Recognition of a PAS domain-containing protein by a minibinder

A tyrosine stands out on one loop of the target, a PAS domain-containing protein from an Alphaproteobacteria bacterium. Phenylalanines lie close by, and the site continues along a strand, over helices and into a second, more polar loop.

Target sequence: MQTGILETPAILKERRLTNRVQKSWSDCADGGLPSWDDIQELDLGADWRSCFAVDLSLSDKFPYFIFLGENLSRLALTYLSDRAHRELTPVDLAVAKMDEAALSRAPVFHGNMLRLPGKRNILFRSVVLPLSENGEDVTHIFGAASGKGA

Starting binder, 65 residues: MKVRFINFDGSEEEKEILREKIRDLVKELGDGDVDDADVQVFKVEPNDYLVIIFFEGEKYYFTIQ

This is the structural model for those sequences.
């Protein structure tokens, strides 16, 4: 685990991404839930490559992405190149807590270990953040995720 | 079948080639009407695509090169 206050272990790097994105979401919430339009105006720079957005109105079972950053799609493609037709992927892990965030109307952080055959385990961290297009219902999920491994 | 291209800067010709390949994939997944499938396509690298198919209540992941 961490060995001291002055060190930054690899786990903290991934948590920092999720903390940075959550803070940006919080800053534009302005007393309520932001819309996807509000989020799109954020200047997240390279962090956008690790972000995602889901439209909840299109399915209760299938995450209909309206945005998926290329770091996440690349990780999923790498994961699938060794095994077709997997039930769970890094993309599924990234959005795993969507329902909890929608119900609580609050950020949800999630961590998990993703196994890649022939490779080291990846420590995977995500945050999911509720969005509202009408100020009343959670209509979308915004978030960020990353993993590190061999 | 409904095919959505997400963050996709490819040509309409490239999209049509992908639609044809994806239709063939969906036909292999089940006996249902291909037009009932929902599909999302992401371009990861030149000639590397991630495809998510929802069909007959199931979710499938494919890569296309």
């Amino acid at each position: 685990m961490q060995t001291g206050i002055l060190e930054t272990p690899a786990i903290l790097k991934e948590r920092r991404l999720t903390n940075r994105v959550q803070k940006s979401w919080s800053d534009c919430a302005d007393g309520g839930l932001p819309s996807w339009d509000d989020i799109q105006e954020l200047d997240l720079g390279a962090d956008w490559r690790s972000c995602f957005a889901v439209d909840l109105s299109l399915s209760d079972k299938f995450p209909y992405f309206i945005f998926l950053g290329e770091n996440l799609s690349r990780l999923a493609l790498t994961y699938l190149s060794d095994r077709a037709h997997r039930e769970l992927t890094p993309v599924d892990l990234a959005v795993a807590k969507m329902d909890e965030a929608a119900l609580s109307r609050a950020p949800v952080f999630h961590g998990n270990m993703l196994r890649l055959p022939g490779k080291r385990n990846i420590l995977f961290r995500s945050v999911v953040l509720p969005l509202s297009e009408n100020g009343e219902d959670v209509t979308h999920i915004f978030g960020a995720a990353s993993g590190k491994g061999a | 079948m409904k095919v959505r291209f997400i963050n996709f800067d490819g040509s309409e010709e490239e999209k049509e080639i992908l639609r044809e390949k994806i239709r063939d994939l969906v036909k292999e997944l089940g006996d249902g009407d291909v037009d009932d499938a929902d599909v999302q396509v992401f371009k990861v690298e030149p000639n590397d695509y991630l495809v998510i198919i929802f069909f007959e209540g199931e979710k499938y992941y494919f890569t296309i090169q």

All structures and binding effects described here come from computational prediction, and none from laboratory measurement.

The binder meets the site mainly with a four-stranded sheet. Its Arg4, Asp38 and Gln40 gather around that tyrosine, target Tyr64, while its Val44 and Leu50 rest on a helix and its Lys59 and Tyr61 reach target Asp92. Each step mutates the baseline, meaning the best binder so far.

Step 1. Under the Y61H variant, the predicted interaction with the target is essentially unaffected, and the baseline stands. Like tyrosine, histidine at this strand 4 position packs against target Leu80 and Thr89 and hydrogen-bonds to Asp92. It also forms a backbone hydrogen bond with target His85. Either polar ring seems to serve.

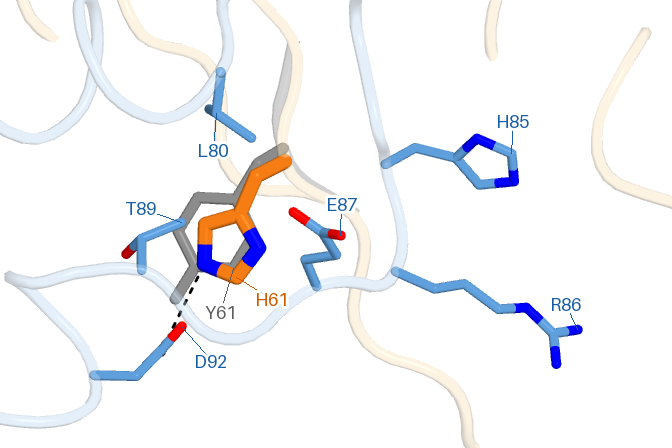
Y61H beside target Leu80, His85, Thr89 and Asp92, with the old side chain gray, the new one orange and target residues blue. Throughout, dashed lines are the polar contacts of just the one model drawn; a bond that most other predictions lack is treated as absent in the text.

Step 2. Given Q40M and F42Y, both on strand 2, the binder is predicted to bind worse, and no reliable pose emerges. In the baseline, Gln40 hydrogen-bonds to the backbone of target Pro63 and Phe65, which methionine cannot do in the same way. Binder Phe42 lies against target Phe65 and Leu68, where a hydroxyl may be unwelcome. Either mutation could be responsible.

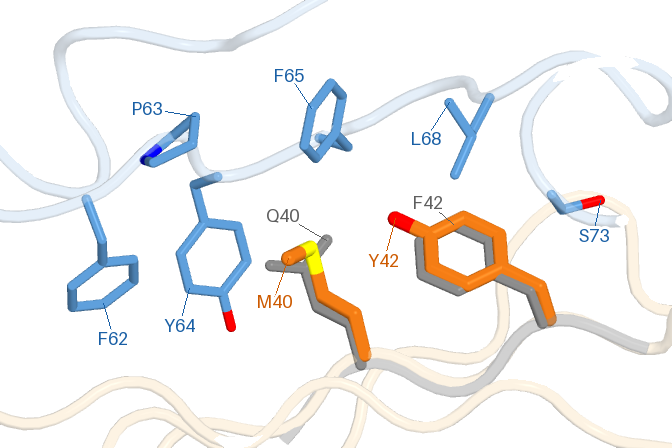
Q40M and F42Y with target Pro63, Tyr64, Phe65 and Leu68.

Step 3. For I6V with D48N, the computed verdict is stabilizing for binding, and the pair enters the baseline. In a binder loop, Ile6 only grazes target residues 65 to 68, whereas the shorter valine settles against Ile66 and Phe67. Position 48, on strand 3, loses its charge and still just brushes target Leu77. Better seating of the loop is plausible, though neither mutation is tested alone.

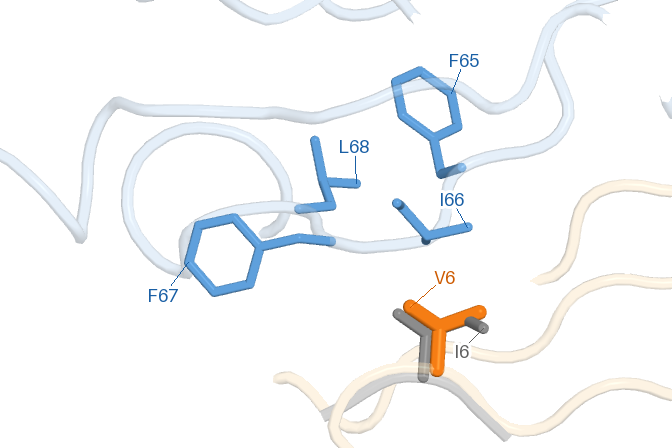
I6V against target Phe65, Ile66, Phe67 and Leu68.

Step 4. The predicted outcome of T63E is a large improvement, and it is carried forward. On strand 4, threonine touches target Leu77 and Leu80, while glutamate keeps only Leu77. Next door, the binder's Phe62 gains contact with target Arg83. A negative charge might suit the neighbouring arginine-bearing loop, but no salt bridge appears, and the contacts do not explain so large a gain.

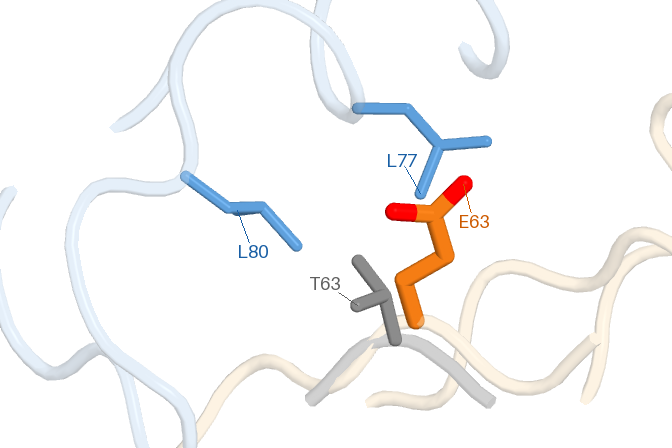
T63E next to target Leu77 and Leu80.

Step 5. Together, V34P, K43F and N47G are predicted to make the binder much looser than the baseline. None of the original residues holds a steady contact. Afterwards, binder Phe43 on strand 2 skims target Ser73, and Val44 adds a backbone hydrogen bond to target Arg74. These contacts do not account for the loss, although proline and glycine in loops could disturb the binder's own shape.

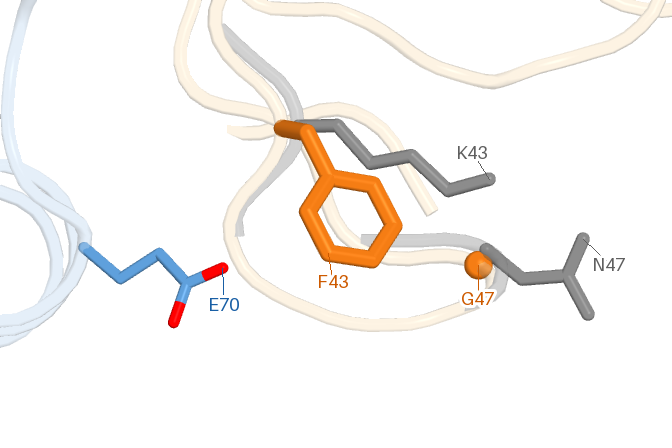
K43F and N47G, shown with target Glu70.

Step 6. With Y61K, the modelled interaction is strongly disfavoured. Lysine forms a salt bridge with target Asp92 and a hydrogen bond to the Glu87 backbone. It gives up tyrosine's packing on target Leu80 and its hydrogen bonds to His85 and Thr89. Since histidine is tolerated, a flat polar ring appears to be worth more here than a charge pair.

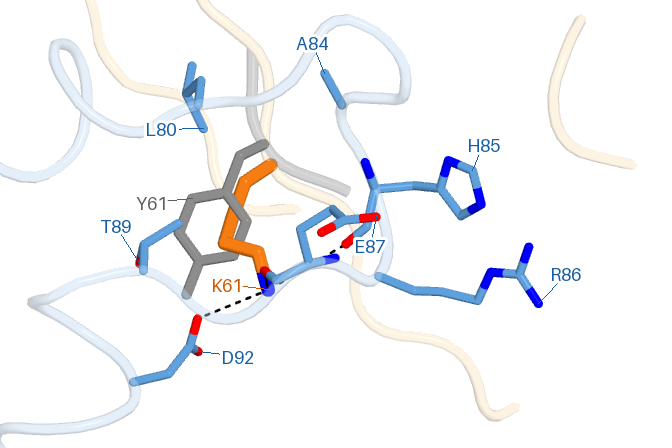
Y61K among target Leu80, His85, Glu87, Thr89 and Asp92.

Step 7. If the binder receives D9T, D24E and I52M, it is expected to bind better, and all three join the baseline. Loop position 9 and helix position 24 make no lasting target contact before or after. On strand 3, Ile52 has by now no steady contact either, whereas the longer, flexible methionine reaches target Phe65. That contact is the most visible explanation, but it is not isolated.

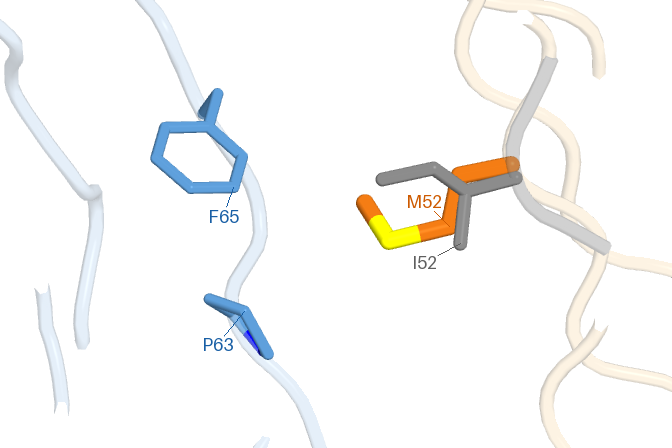
I52M near target Pro63 and Phe65.

Step 8. F54L is predicted to be neutral for binding and is not retained. Leucine on strand 3 packs against target Phe62 as phenylalanine does, and binder Lys59 now touches that ring too. Hydrophobic cover seems sufficient, with no need for an aromatic partner.

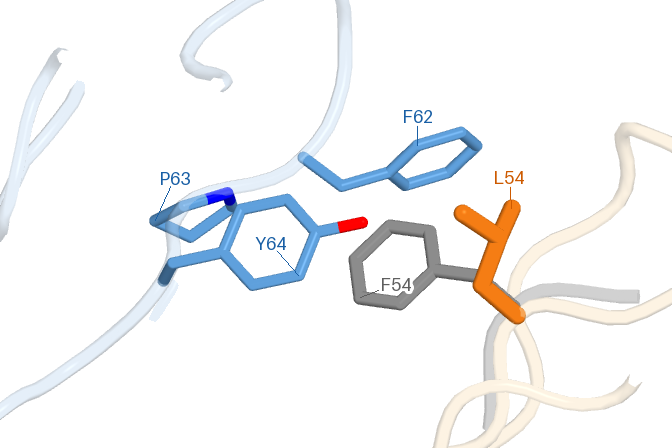
F54L facing target Phe62, Pro63 and Tyr64.

Step 9. The computed result of V44L with K59D is a large loss. On strand 2, leucine keeps valine's contacts with target Ser73, Arg74 and Leu77 and adds Glu70. On strand 4, aspartate removes the salt bridge to target Asp92, and binder Tyr61 loses its hold on target His85. Charge reversal near an acid and crowding at the helix are both possible causes.

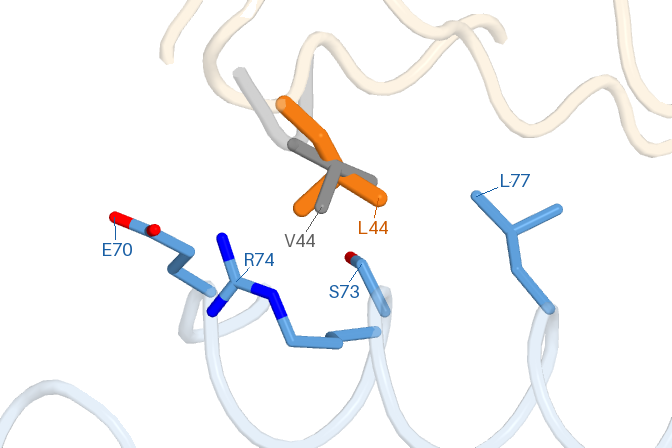
V44L against target Glu70, Ser73, Arg74 and Leu77.

Step 10. F42T, M52H and Y61F are expected to leave the binder far looser. Binder Thr42 gains a hydrogen bond to target Ser73 but releases Phe65, and binder His52 also leaves Phe65, for target Phe62 and Pro63. Without the hydroxyl, binder Phe61 cannot hydrogen-bond to target Asp92, and its His85 contacts vanish. Uncovering target Phe65 and weakening the polar anchor may both contribute.

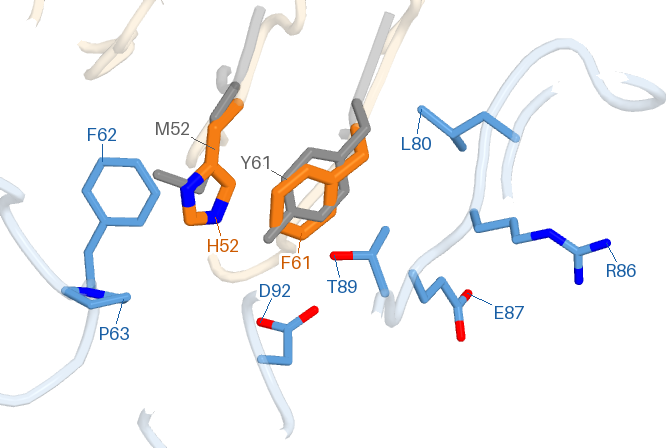
Y61F and M52H with target Phe62, Pro63, Leu80, Thr89 and Asp92.

Step 11. Under E45R, predicted binding is about the same, so glutamate stays. This strand 2 mutation replaces a salt bridge to target Arg74 with two positive charges close together. The pairing apparently contributes little, perhaps because water screens the charges and long side chains can turn aside.

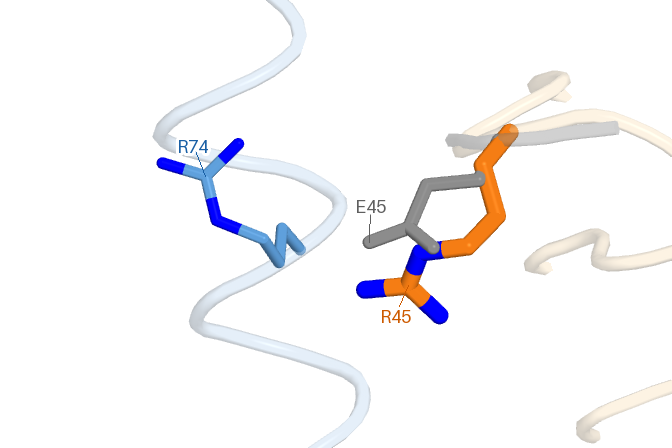
E45R beside target Arg74.

Step 12. Given Q40H, V44I and L50E, the binder is predicted to bind far worse, and the model cannot place it with confidence. The mutations remove the amide that grips the backbone of target Pro63 and Phe65, enlarge binder Val44, and put a charge where Leu50 of strand 3 meets target Ser73 and Leu77. Both uncertain poses so far involve replacing binder Gln40, which is suggestive but not proof.

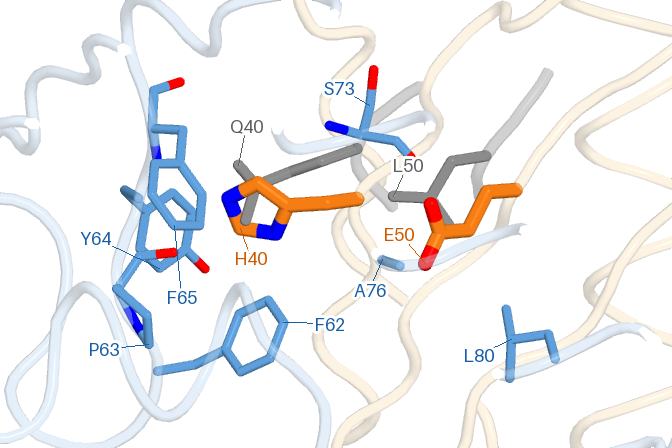
L50E and Q40H with target Pro63, Phe65, Ser73 and Ala76.

Step 13. For N7D with E63D, the predicted verdict is strongly destabilizing. In its loop, binder Asn7 packs on target Phe67 and hydrogen-bonds to the Leu68 backbone. Aspartate, lacking the amide donor, loses that bond and most of the packing, and binder Val6 also leaves Phe67. Binder Asp63 still touches target Leu77, though its shorter reach may matter too.

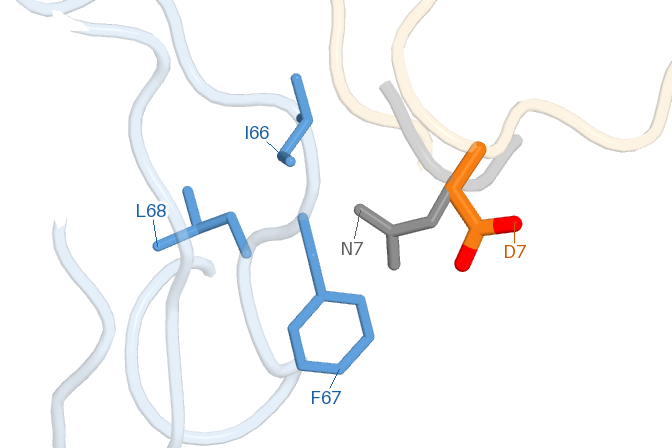
N7D near target Ile66, Phe67 and Leu68.

Step 14. The modelled outcome of N7F with M52L is a loss. Binder Phe7 covers target Ile66 and Phe67 but forfeits the hydrogen bond to Leu68. Binder Leu52 maintains the contact with target Phe65, while Val6 loses it. As in step 13, the missing hydrogen bond is a reasonable suspect, with a second mutation clouding the comparison.

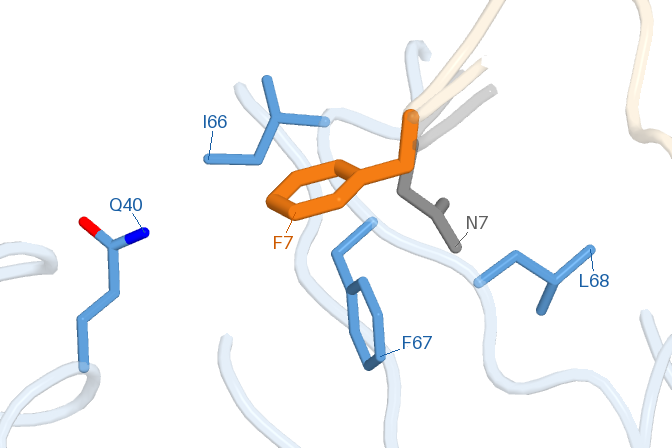
N7F beside target Ile66, Phe67 and Leu68.

Step 15. N48S, Y61F and E63L are predicted to make a much looser binder. Binder Ser48 remains marginal, and Leu63 touches target Leu77 just as glutamate does. Binder Phe61 again loses the hydrogen bonds to target Asp92 and His85. The lost hydroxyl, the lost charge at position 63, or both may be at fault.

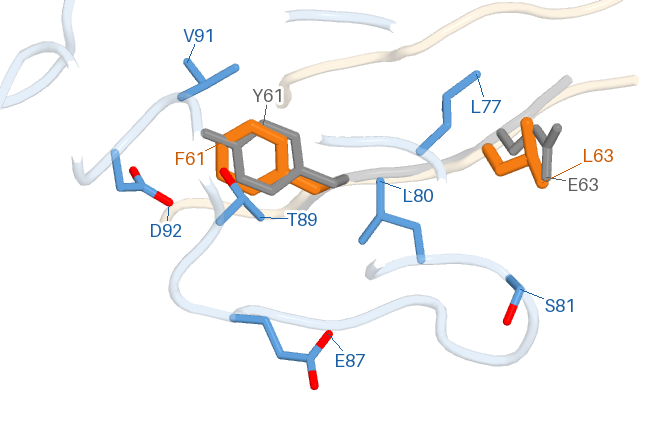
Y61F and E63L with target Leu77, Leu80, Thr89 and Asp92.

Step 16. Under V44W, the interaction is predicted to be heavily disfavoured. Tryptophan touches target Glu70 as well as Ser73, Arg74 and Leu77, yet the binder's Phe62 loses contact with target Arg83. A bulky group here probably props the sheet away from its preferred seat, a reading consistent with the leucine and isoleucine variants.

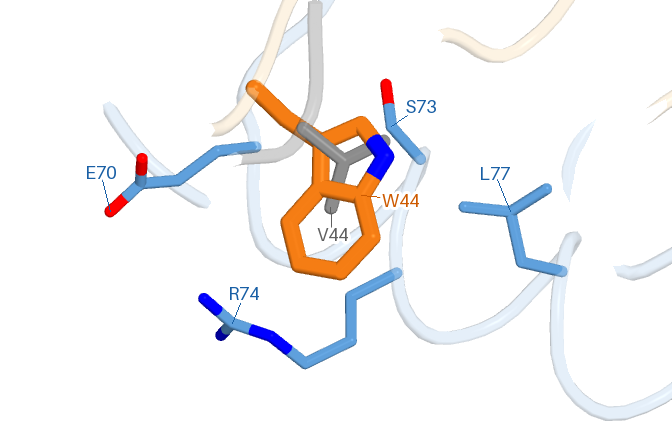
V44W against target Glu70, Ser73, Arg74 and Leu77.

Step 17. If given E45A and Y60D, the binder is expected to bind far worse. Alanine drops the salt bridge to target Arg74. On strand 4, aspartate loses tyrosine's packing against target Arg86, and binder Tyr61 detaches from target His85. Because step 11 shows the salt bridge to be dispensable in the model, Y60D is the likelier cause.

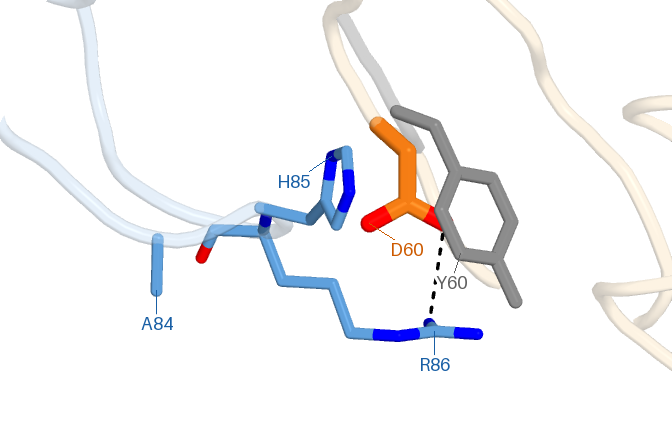
Y60D near target Ala84, His85 and Arg86.

The best design overall is the baseline from step 7, carrying I6V, D9T, D24E, D48N, I52M and T63E. Its predicted binding is far better than that of the start, and its modelled interface is confident.

Final sequence: MKVRFVNFTGSEEEKEILREKIRELVKELGDGDVDDADVQVFKVEPNNYLVMIFFEGEKYYFEIQ

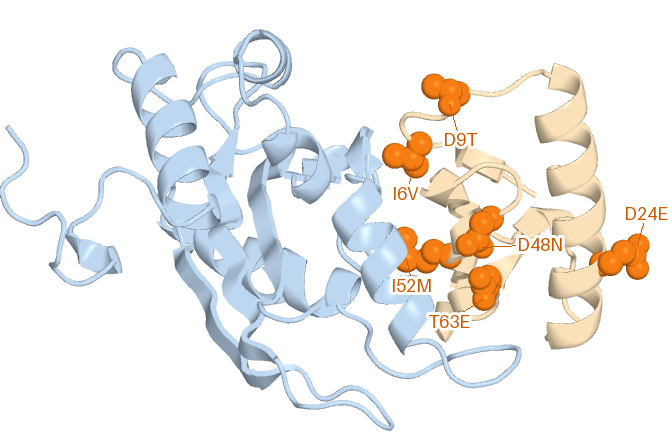
The final complex, with the target pale blue, the binder pale orange and side chains that differ from the start as orange spheres.

Along the target's aromatic loop and strand, the predictions favor amides at binder positions 7 and 40 that hydrogen-bond to the backbone. They also favor hydrophobic cover: Val6, Phe42 and Met52 around target Phe65, and phenylalanine or leucine at 54 against target Phe62. Against the target helix, they favor a compact Val44 and a nonpolar Leu50. On strand 4, they favor Glu63, a ring at 61 that can hydrogen-bond to target Asp92, Lys59 paired with the same acid, and Tyr60 against target Arg86. The charge at binder position 45 seems to matter little.

The clearest things to avoid are tryptophan at binder position 44 and lysine at 61. Combined mutations also caution, less directly, against replacing the two amides, putting acids at 50, 59 or 60, stripping the hydroxyl from Tyr61, or swapping Glu63 for aspartate or leucine.